The target is adenylate kinase from Magnetococcus marinus.

Target sequence: MKVVLMGPPGAGKGTQARKISEKYGIPQLSTGDMLRAAVAAGSEVGLRAKAAMESGSLVTDEIVLGIIQDRTDEADCDQGYLLDGFPRTLAQAEGLDAMLAKRNQSIDVVIDIKVEDEPLVARITGRSSCEKCGEGYHDSFKPSAQPNVCDKCSGTLKRRADDNADTVRNRLEVYHKQTAPLIGYYDAKGLLKEVDGMQEMGKVLEDLCAILG

Starting minibinder sequence: MITLKEFLELLEKEPDDAKKIASDVLSEEEIVELTKEFLRELRESEKYEEYKEKMKEVMIEFQFDRFQ

Predicted complex (target, then binder):
């Protein structure tokens, strides 16, 4: 069972991917993690990726596909796998299909977790954590009793520098622009399924499992 | 656009913030140009290898992790 999971940043995609991986006994394959592992192992494709980054270049689709090919040849991928964060472009999707076709394989389903932008902006921009103990808060969903003060240890609450609304909206704009052709590509192949990501996490997981069988 | 000096200061003080700011603010052209400037300007620095490792993580965040 070969699955592509899509969704905007902050949509809970990673948590859902981990739960699916545990339930079905298939690995969650994130591109960054696969790349780090390949570099650490010193594989041929890993060394090519390292050389690209050390020269100030982006890692090419050819190198990324080589890393995915090596990773999906491992025994824990025999029952399938979940791709998280790849493909992100039409060229990458076409390259992935070509790589799999050489092995008489194909992607079985592409699932798009749908989340509205403004609720997602609100979720990301409202979060904070205690700099002292790490306790998590949210302006609306889990507010502290006193502004900017941790309920647990009285430490100061901090926000990440990139959690401002303009930054989050820009990131979402990039996501939507990149994924629109990709959604059309997989929809035309009859592989695309959509899930309402606005639901609570357990209901989202329930819908994902209904699709996967 | 953030300067090399500003980015290096951020990378030293708040490396996770540096990765996120690079990935959320910079275009592909800008991150590539910043990385080339970094390699050109700092290759003789005593901290060059340390900065190179940190910059590799910035590139991985920019190209891959930010989309997860």
């Amino acid at each position: 069972m070969k699955v592509v999971l899509m969704g905007p940043p902050g949509a809970g995609k990673g948590t859902q991917a981990r739960k699916i991986s545990e339930k079905y006994g298939i690995p969650q394959l994130s591109t960054g993690d696969m790349l780090r592992a390949a570099v650490a192992a010193g594989s041929e494709v890993g060394l090519r990726a390292k050389a690209a980054m050390e020269s100030g270049s982006l890692v090419t689709d050819e190198i990324v596909l080589g890393i995915i090919q090596d990773r999906t040849d491992e025994a824990d991928c025999d029952q399938g796998y979940l791709l998280d964060g790849f493909p992100r472009t039409l060229a990458q999707a076409e390259g992935l299909d070509a790589m799999l076709a050489k092995r008489n394989q194909s992607i079985d389903v592409v699932i798009d977790i749908k989340v509205e932008d403004e609720p997602l902006v609100a979720r990301i921009t409202g979060r904070s954590s205690c700099e002292k103990c790490g306790e998590g808060y949210h302006d609306s969903f889990k507010p502290s009793a006193q502004p900017n003060v941790c309920d647990k240890c009285s430490g100061t609450l901090k926000r990440r520098a990139d959690d401002n609304a303009d930054t989050v909206r820009n990131r979402l704009e990039v996501y939507h622009k990149q994924t629109a052709p990709l959604i059309g590509y997989y929809d035309a192949k009859g592989l695309l399924k959509e899930v309402d990501g606005m639901q609570e996490m357990g209901k989202v997981l329930e819908d994902l499992c209904a699709i996967l069988g | 656009m953030i300067t090399l000096k500003e980015f290096l200061e951020l990378l030293e003080k708040e490396p996770d913030d540096a990765k996120k700011i690079a990935s959320d603010v910079l275009s592909e052209e800008e991150i590539v140009e910043l990385t080339k400037e970094f390699l050109r300007e700092l290759r003789e620095s005593e901290k060059y290898e340390e900065y190179k490792e940190k910059m590799k993580e910035v590139m991985i965040e920019f190209q891959f992790d930010r989309f997860q």

All structures and outcomes here are computed predictions, and none comes from a measurement.

## Round 1

The binder's last residue hydrogen-bonds to target Ser30. What happens on shortening it, Gln68 to Asn?

The result is a large predicted loss, and the swap is dropped. The binder can no longer be placed reliably, so any explanation is tentative, but the shorter amide may fall short of its partner.

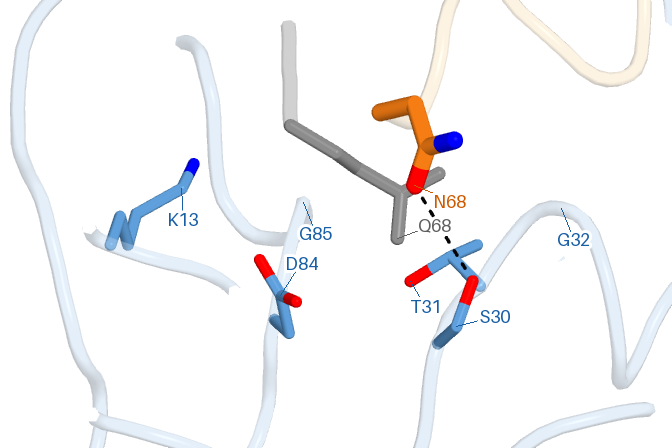
Gln68 to Asn, with the old side chain gray, the new one orange and target residues, including Lys13, Ser30 and Asp84, blue. Each close-up shows one of several predicted models, with close polar atoms joined by dashes; the description keeps to bonds found in a majority of the models.

## Round 2

Two residues in the binder's second helix have no stable target contact. How do Asp17 to Glu and Ser23 to Ala fare together?

Predicted affinity decreases sharply, and neither is kept. The modelled complex becomes uncertain, and this round alone cannot tell which swap is responsible.

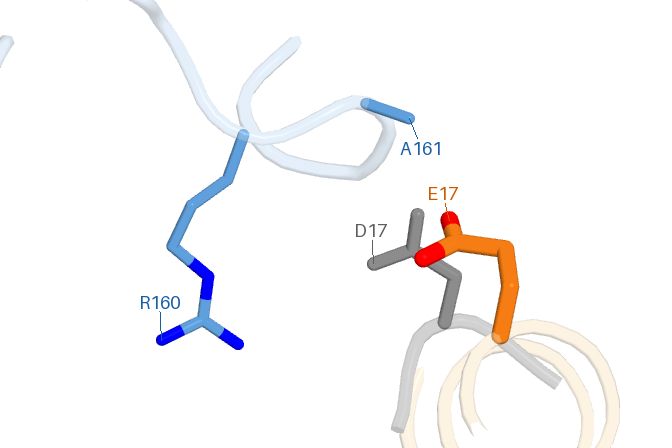
Asp17 to Glu, with target Arg160 and Ala161.

## Round 3

What about Asp16 to Glu in a binder loop and Ile31 to Phe in the third helix, where neither original residue consistently meets the target?

The pair is predicted to be neutral and is set aside. Neither new side chain engages the target, although nearby binder Asp17 gains a salt bridge to target Arg160.

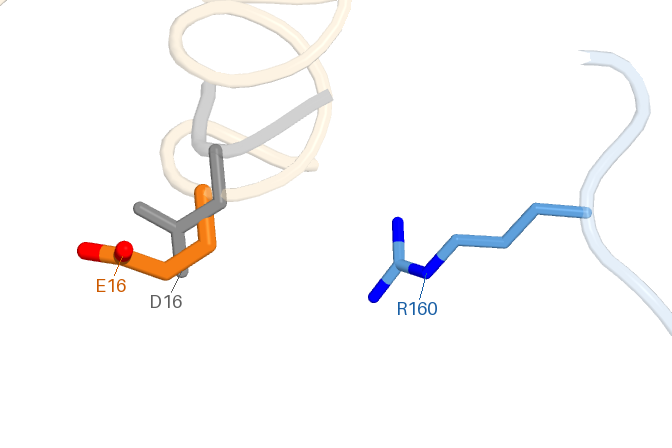
Asp16 to Glu, with target Arg160.

## Round 4

Binder Asp17 has no lasting partner in the starting design. What does Asp17 to Glu do alone?

It underperforms badly in silico and is discarded. Placement is again unreliable, and this swap suffices to account for round 2. The starting contacts do not explain why one extra methylene matters so much.

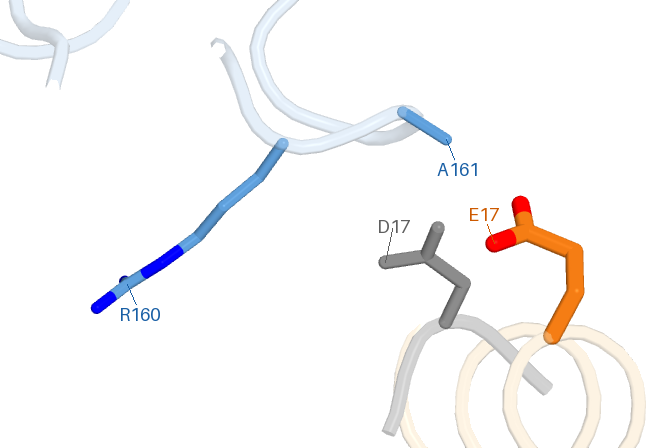
Asp17 to Glu, beside target Arg160 and Ala161.

## Round 5

In the binder's fourth helix, Asp65 forms a salt bridge with target Arg36, while Phe67 rests against target Arg88 and Gln178 and hydrogen-bonds through its backbone to target Lys13. What follows from Asp65 to Asn with Phe67 to Leu?

The pair is predicted to diminish binding and is dropped. No dependable binding geometry emerges. Losing the charge, the aromatic surface or both could be the cause.

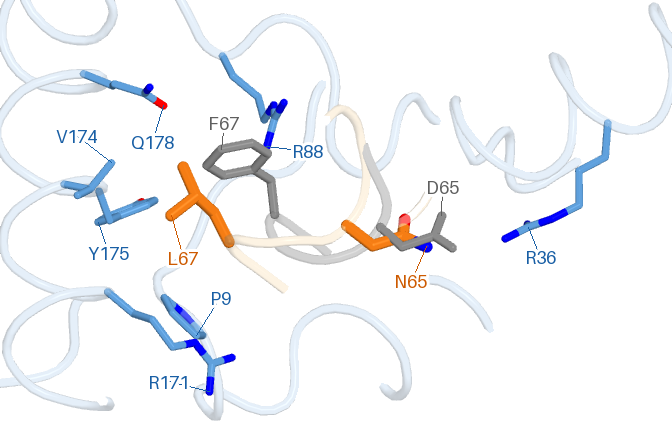
Asp65 to Asn and Phe67 to Leu, with target residues including Arg36, Arg88 and Gln178.

## Round 6

On the same helix, Lys52 touches target Glu54. Binder Lys56 touches target Met53 and salt-bridges to Glu54, but lies near the target's positive Lys50. How do Lys52 to Leu and Lys56 to Ile fare?

They bring a predicted gain, giving a new best design so far. Leu52 still meets Glu54, Ile56 lies against Lys50 and Met53, and binder Met59 now reaches Met53 too. Nonpolar packing and relief of charge repulsion plausibly outweigh the lost salt bridge, though neither swap can be credited alone.

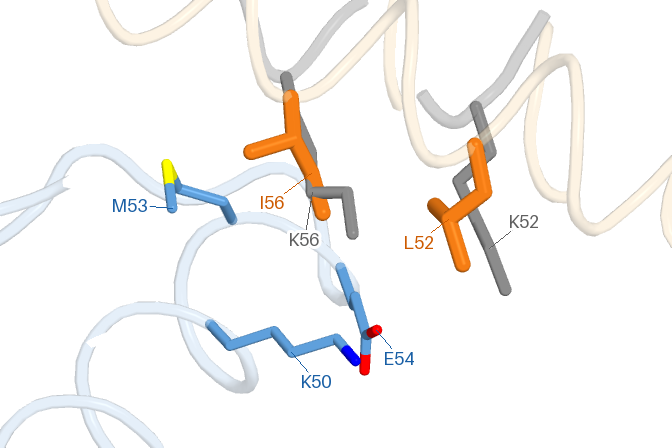
Lys52 to Leu and Lys56 to Ile, with target Lys50, Met53 and Glu54.

## Round 7

In the binder's second helix, Lys20 sits near the like-charged target Arg160, and Ser23 grazes target Arg171. What comes of Lys20 to Tyr with Ser23 to Ala?

Predicted affinity holds level, so the pair is not adopted here. Tyr20 lies against target Arg160 and Asp162, while Ala23 finds no regular partner. Binder Asp24 loses its salt bridge to Arg171, perhaps offsetting the new packing.

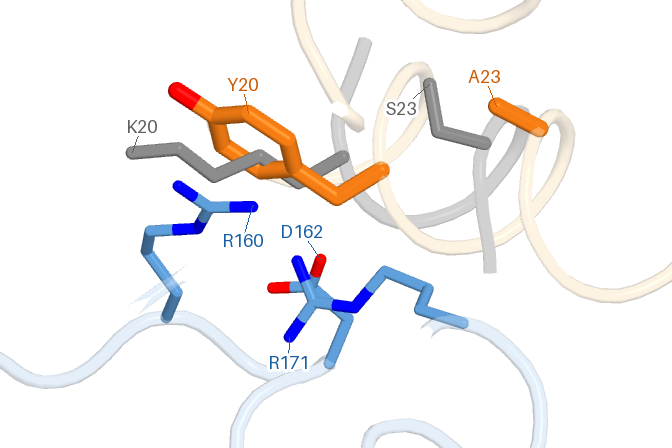
Lys20 to Tyr and Ser23 to Ala, with target Arg160, Asp162 and Arg171.

## Round 8

Neither Glu12 in the binder's first helix nor Lys54 in its fourth holds a target contact. Do Glu12 to Asp and Lys54 to Leu matter?

They are predicted to be neutral and are left behind. Both positions remain off the interface, which probably explains the tolerance.

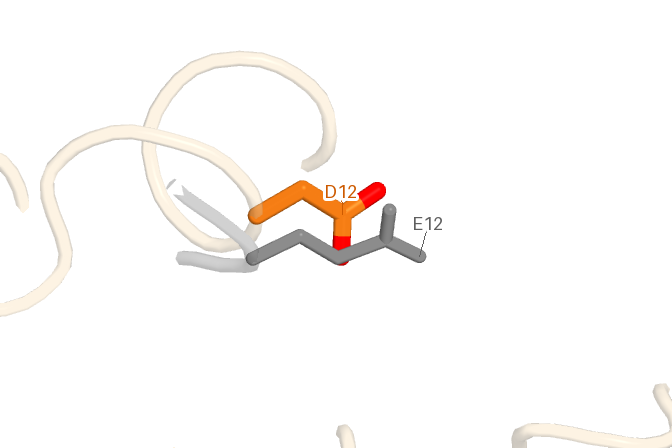
Glu12 to Asp, with no target residue near enough to show.

## Round 9

Binder Ile56 rests against target Lys50 and Met53. What is the effect of Ile56 to Met?

Predicted binding hardly changes, and Ile stays. Met56 keeps the Met53 contact but not the Lys50 one, suggesting that either nonpolar side chain can serve.

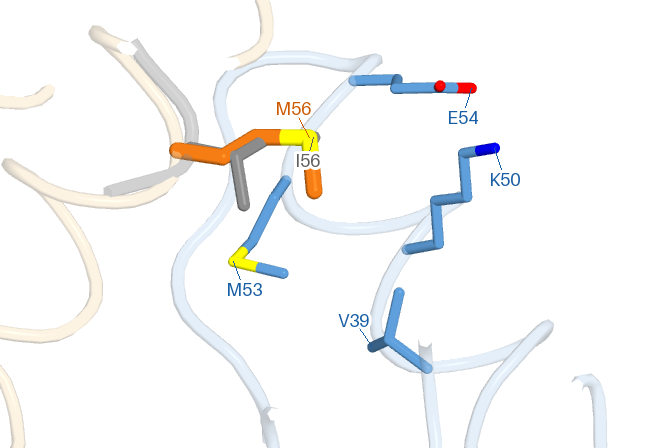
Ile56 to Met, with target Val39, Lys50, Met53 and Glu54.

## Round 10

Binder Asp24, in the second helix, touches target Thr167 and the like-charged Asp162, and salt-bridges to target Arg171. Binder Leu52 touches target Glu54. How do Asp24 to Ala and Leu52 to Arg fare?

The variant roughly ties the best design so far in silico and is not kept. Ala24 retains Thr167 and makes a backbone hydrogen bond to target Asn170. Arg52 salt-bridges to Glu54 but approaches target Lys50. One site sheds both an attraction and a repulsion while the other acquires both, so the effects may cancel.

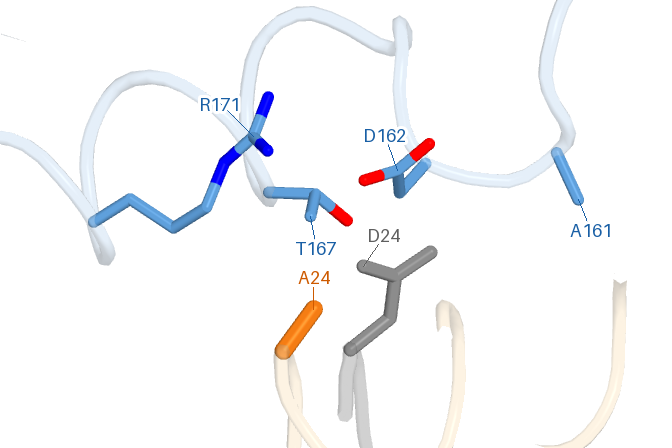
Asp24 to Ala, with target Ala161, Asp162, Thr167 and Arg171.

## Round 11

In the binder's fourth helix, Gln63 nestles against target Leu58 and Val59 and hydrogen-bonds to the Val59 backbone, while its own backbone bonds to target Arg88. What does Gln63 to Tyr do?

It is predicted to be strongly deleterious and is rejected. No trustworthy complex results. The bulky ring probably cannot reproduce the amide's fit against the target backbone.

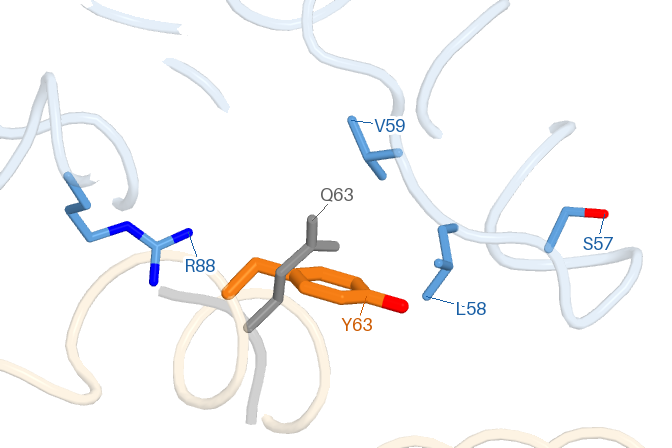
Gln63 to Tyr, with target Ser57, Leu58, Val59 and Arg88.

## Round 12

Binder Glu61, also in the fourth helix, makes no persistent target contact. What happens with Glu61 to Tyr?

Predicted affinity increases slightly, and the swap is carried forward. Tyr61 only brushes target Arg36, so the contacts offer little explanation.

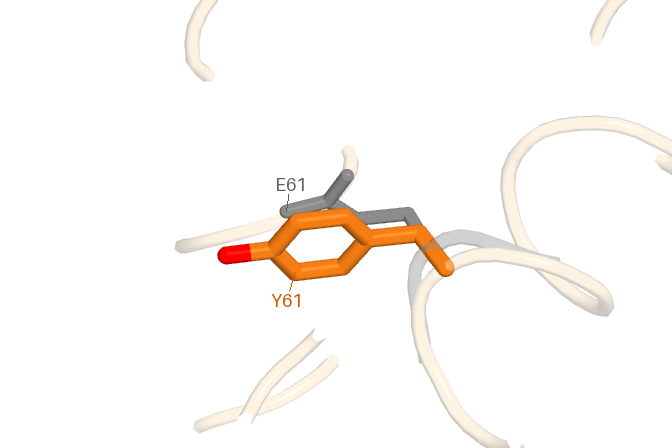
Glu61 to Tyr, with no target residue close enough to draw.

## Round 13

Binder Leu52 touches target Glu54, and the terminal Gln68 now only skims target Pro9, Ser30, Asp84 and Gly85. What about Leu52 to Phe with Gln68 to Val?

This is a predicted loss, and both are dropped. Phe52 reaches target Met53 as well as Glu54, Val68 grazes target Lys13, Asp84 and Gly85, and binder Ile60 loses Met53. Given round 1, shortening residue 68 is a reasonable suspect, but the ring at 52 could also disturb packing.

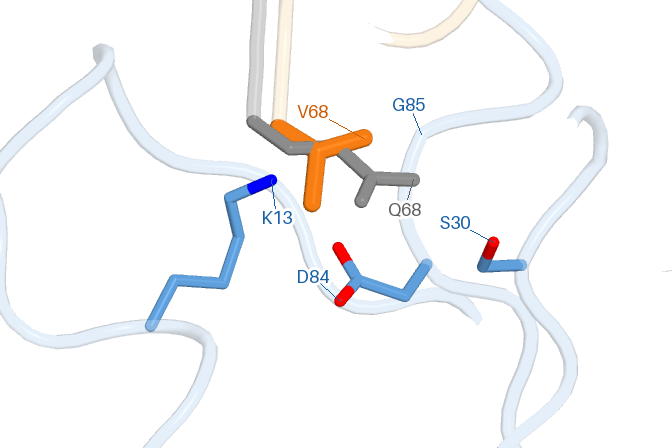
Gln68 to Val, with target Lys13, Ser30, Asp84 and Gly85.

## Round 14

Binder Lys20 now has only glancing contact with target Arg160. What does Lys20 to Tyr do by itself?

It is predicted to be neutral and is not retained. The ring settles against target Arg160 and Asp162, but that packing seems insufficient in this setting.

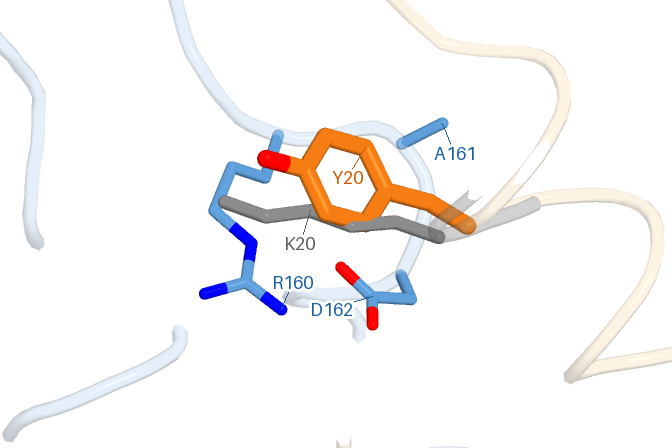
Lys20 to Tyr, with target Arg160, Ala161 and Asp162.

## Round 15

Leu39, in the binder's third helix, lies against target Glu54 and Ser55. How does Leu39 to Arg fare?

The swap is predicted to boost binding and joins the best design so far. Arg39 meets those residues only lightly, while binder Tyr48 gains a hydrogen bond to Glu54. A positive charge near that acidic side chain may help, as may the new bond.

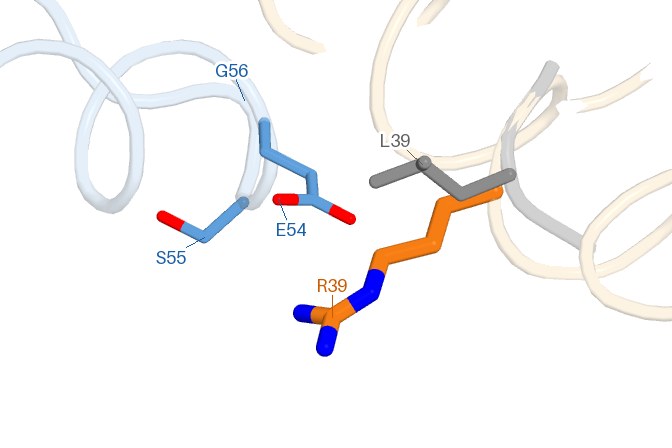
Leu39 to Arg, with target Glu54, Ser55 and Gly56.

## Round 16

Binder Lys20 now leans on target Arg160, and Ser23 has no regular partner. What do Lys20 to Tyr and Ser23 to Ala do in this background?

The variant outperforms the best design so far in silico and replaces it. Tyr20 covers target Arg160, Ala161 and Asp162, and Ala23 touches Asp162. Binder Asp17 gains a salt bridge to target Lys158, and binder Asp24 a hydrogen bond to target Asn164. The same pair was neutral before Tyr61 and Arg39 arrived, so this closer fit to the target loop appears to depend on the rest of the binder.

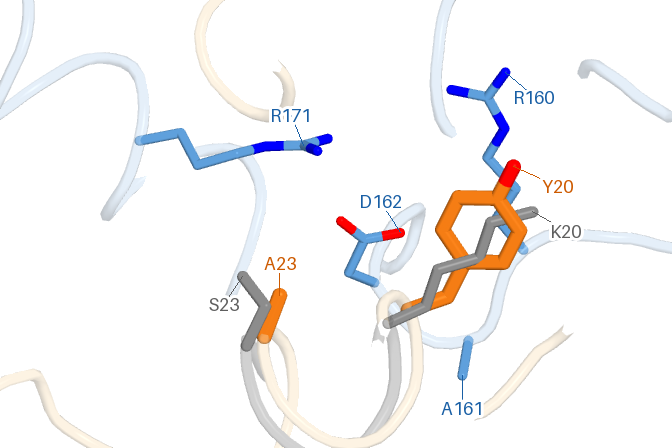
Lys20 to Tyr and Ser23 to Ala, with target Arg160, Ala161, Asp162 and Arg171.

## Round 17

Lys36, in the binder's third helix, touches target Gly56. What follows from Lys36 to Arg?

Predicted affinity is essentially unchanged, and Lys stays. The arginine hydrogen-bonds to the Gly56 backbone, but either long, positive side chain seems adequate.

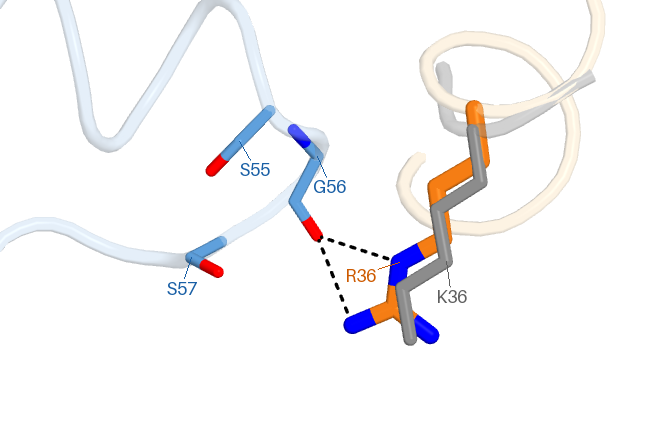
Lys36 to Arg, with target Ser55, Gly56 and Ser57.

## What the predictions favor

The overall best design comes from round 16 and shows a large predicted gain over the start. It carries Lys20 to Tyr, Ser23 to Ala, Leu39 to Arg, Lys52 to Leu, Lys56 to Ile and Glu61 to Tyr.

Final sequence: MITLKEFLELLEKEPDDAKYIAADVLSEEEIVELTKEFRRELRESEKYEEYLEKMIEVMIYFQFDRFQ

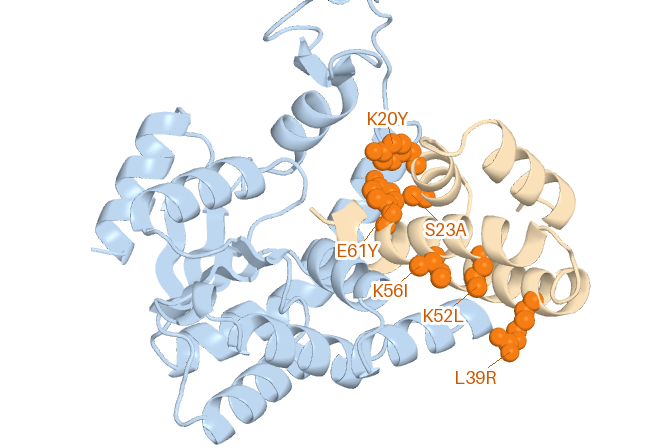
The final complex, with the target pale blue, the binder pale orange and the changed side chains as orange spheres.

The binder's fourth helix carries much of this confidently modelled interface. The predictions favor a nonpolar residue at 56, Ile or Met, against target Met53. Binder Ile60 and Phe64, never varied, extend that packing around target Leu35. They also favor keeping Gln63 for the target's Val59 backbone, Gln68 for target Lys13 and Asp84, and the acidic Asp65 and aromatic Phe67, tested only together, for target Arg36 and Arg88.

On one flank, the predictions favor binder Arg39, which salt-bridges to target Glu54 in the final model. On the other, they favor Tyr20 with a small Ala23 against the target loop around Asp162, though only with the other swaps in place. The slightly favored binder Tyr61 also ends up hydrogen-bonded to Asp162.

The changes to avoid in the binder are lengthening Asp17 to Glu, putting a bulky ring at 63, shortening Gln68, and removing the charge at 65 together with the ring at 67. Extra contacts alone often leave predicted affinity where it was.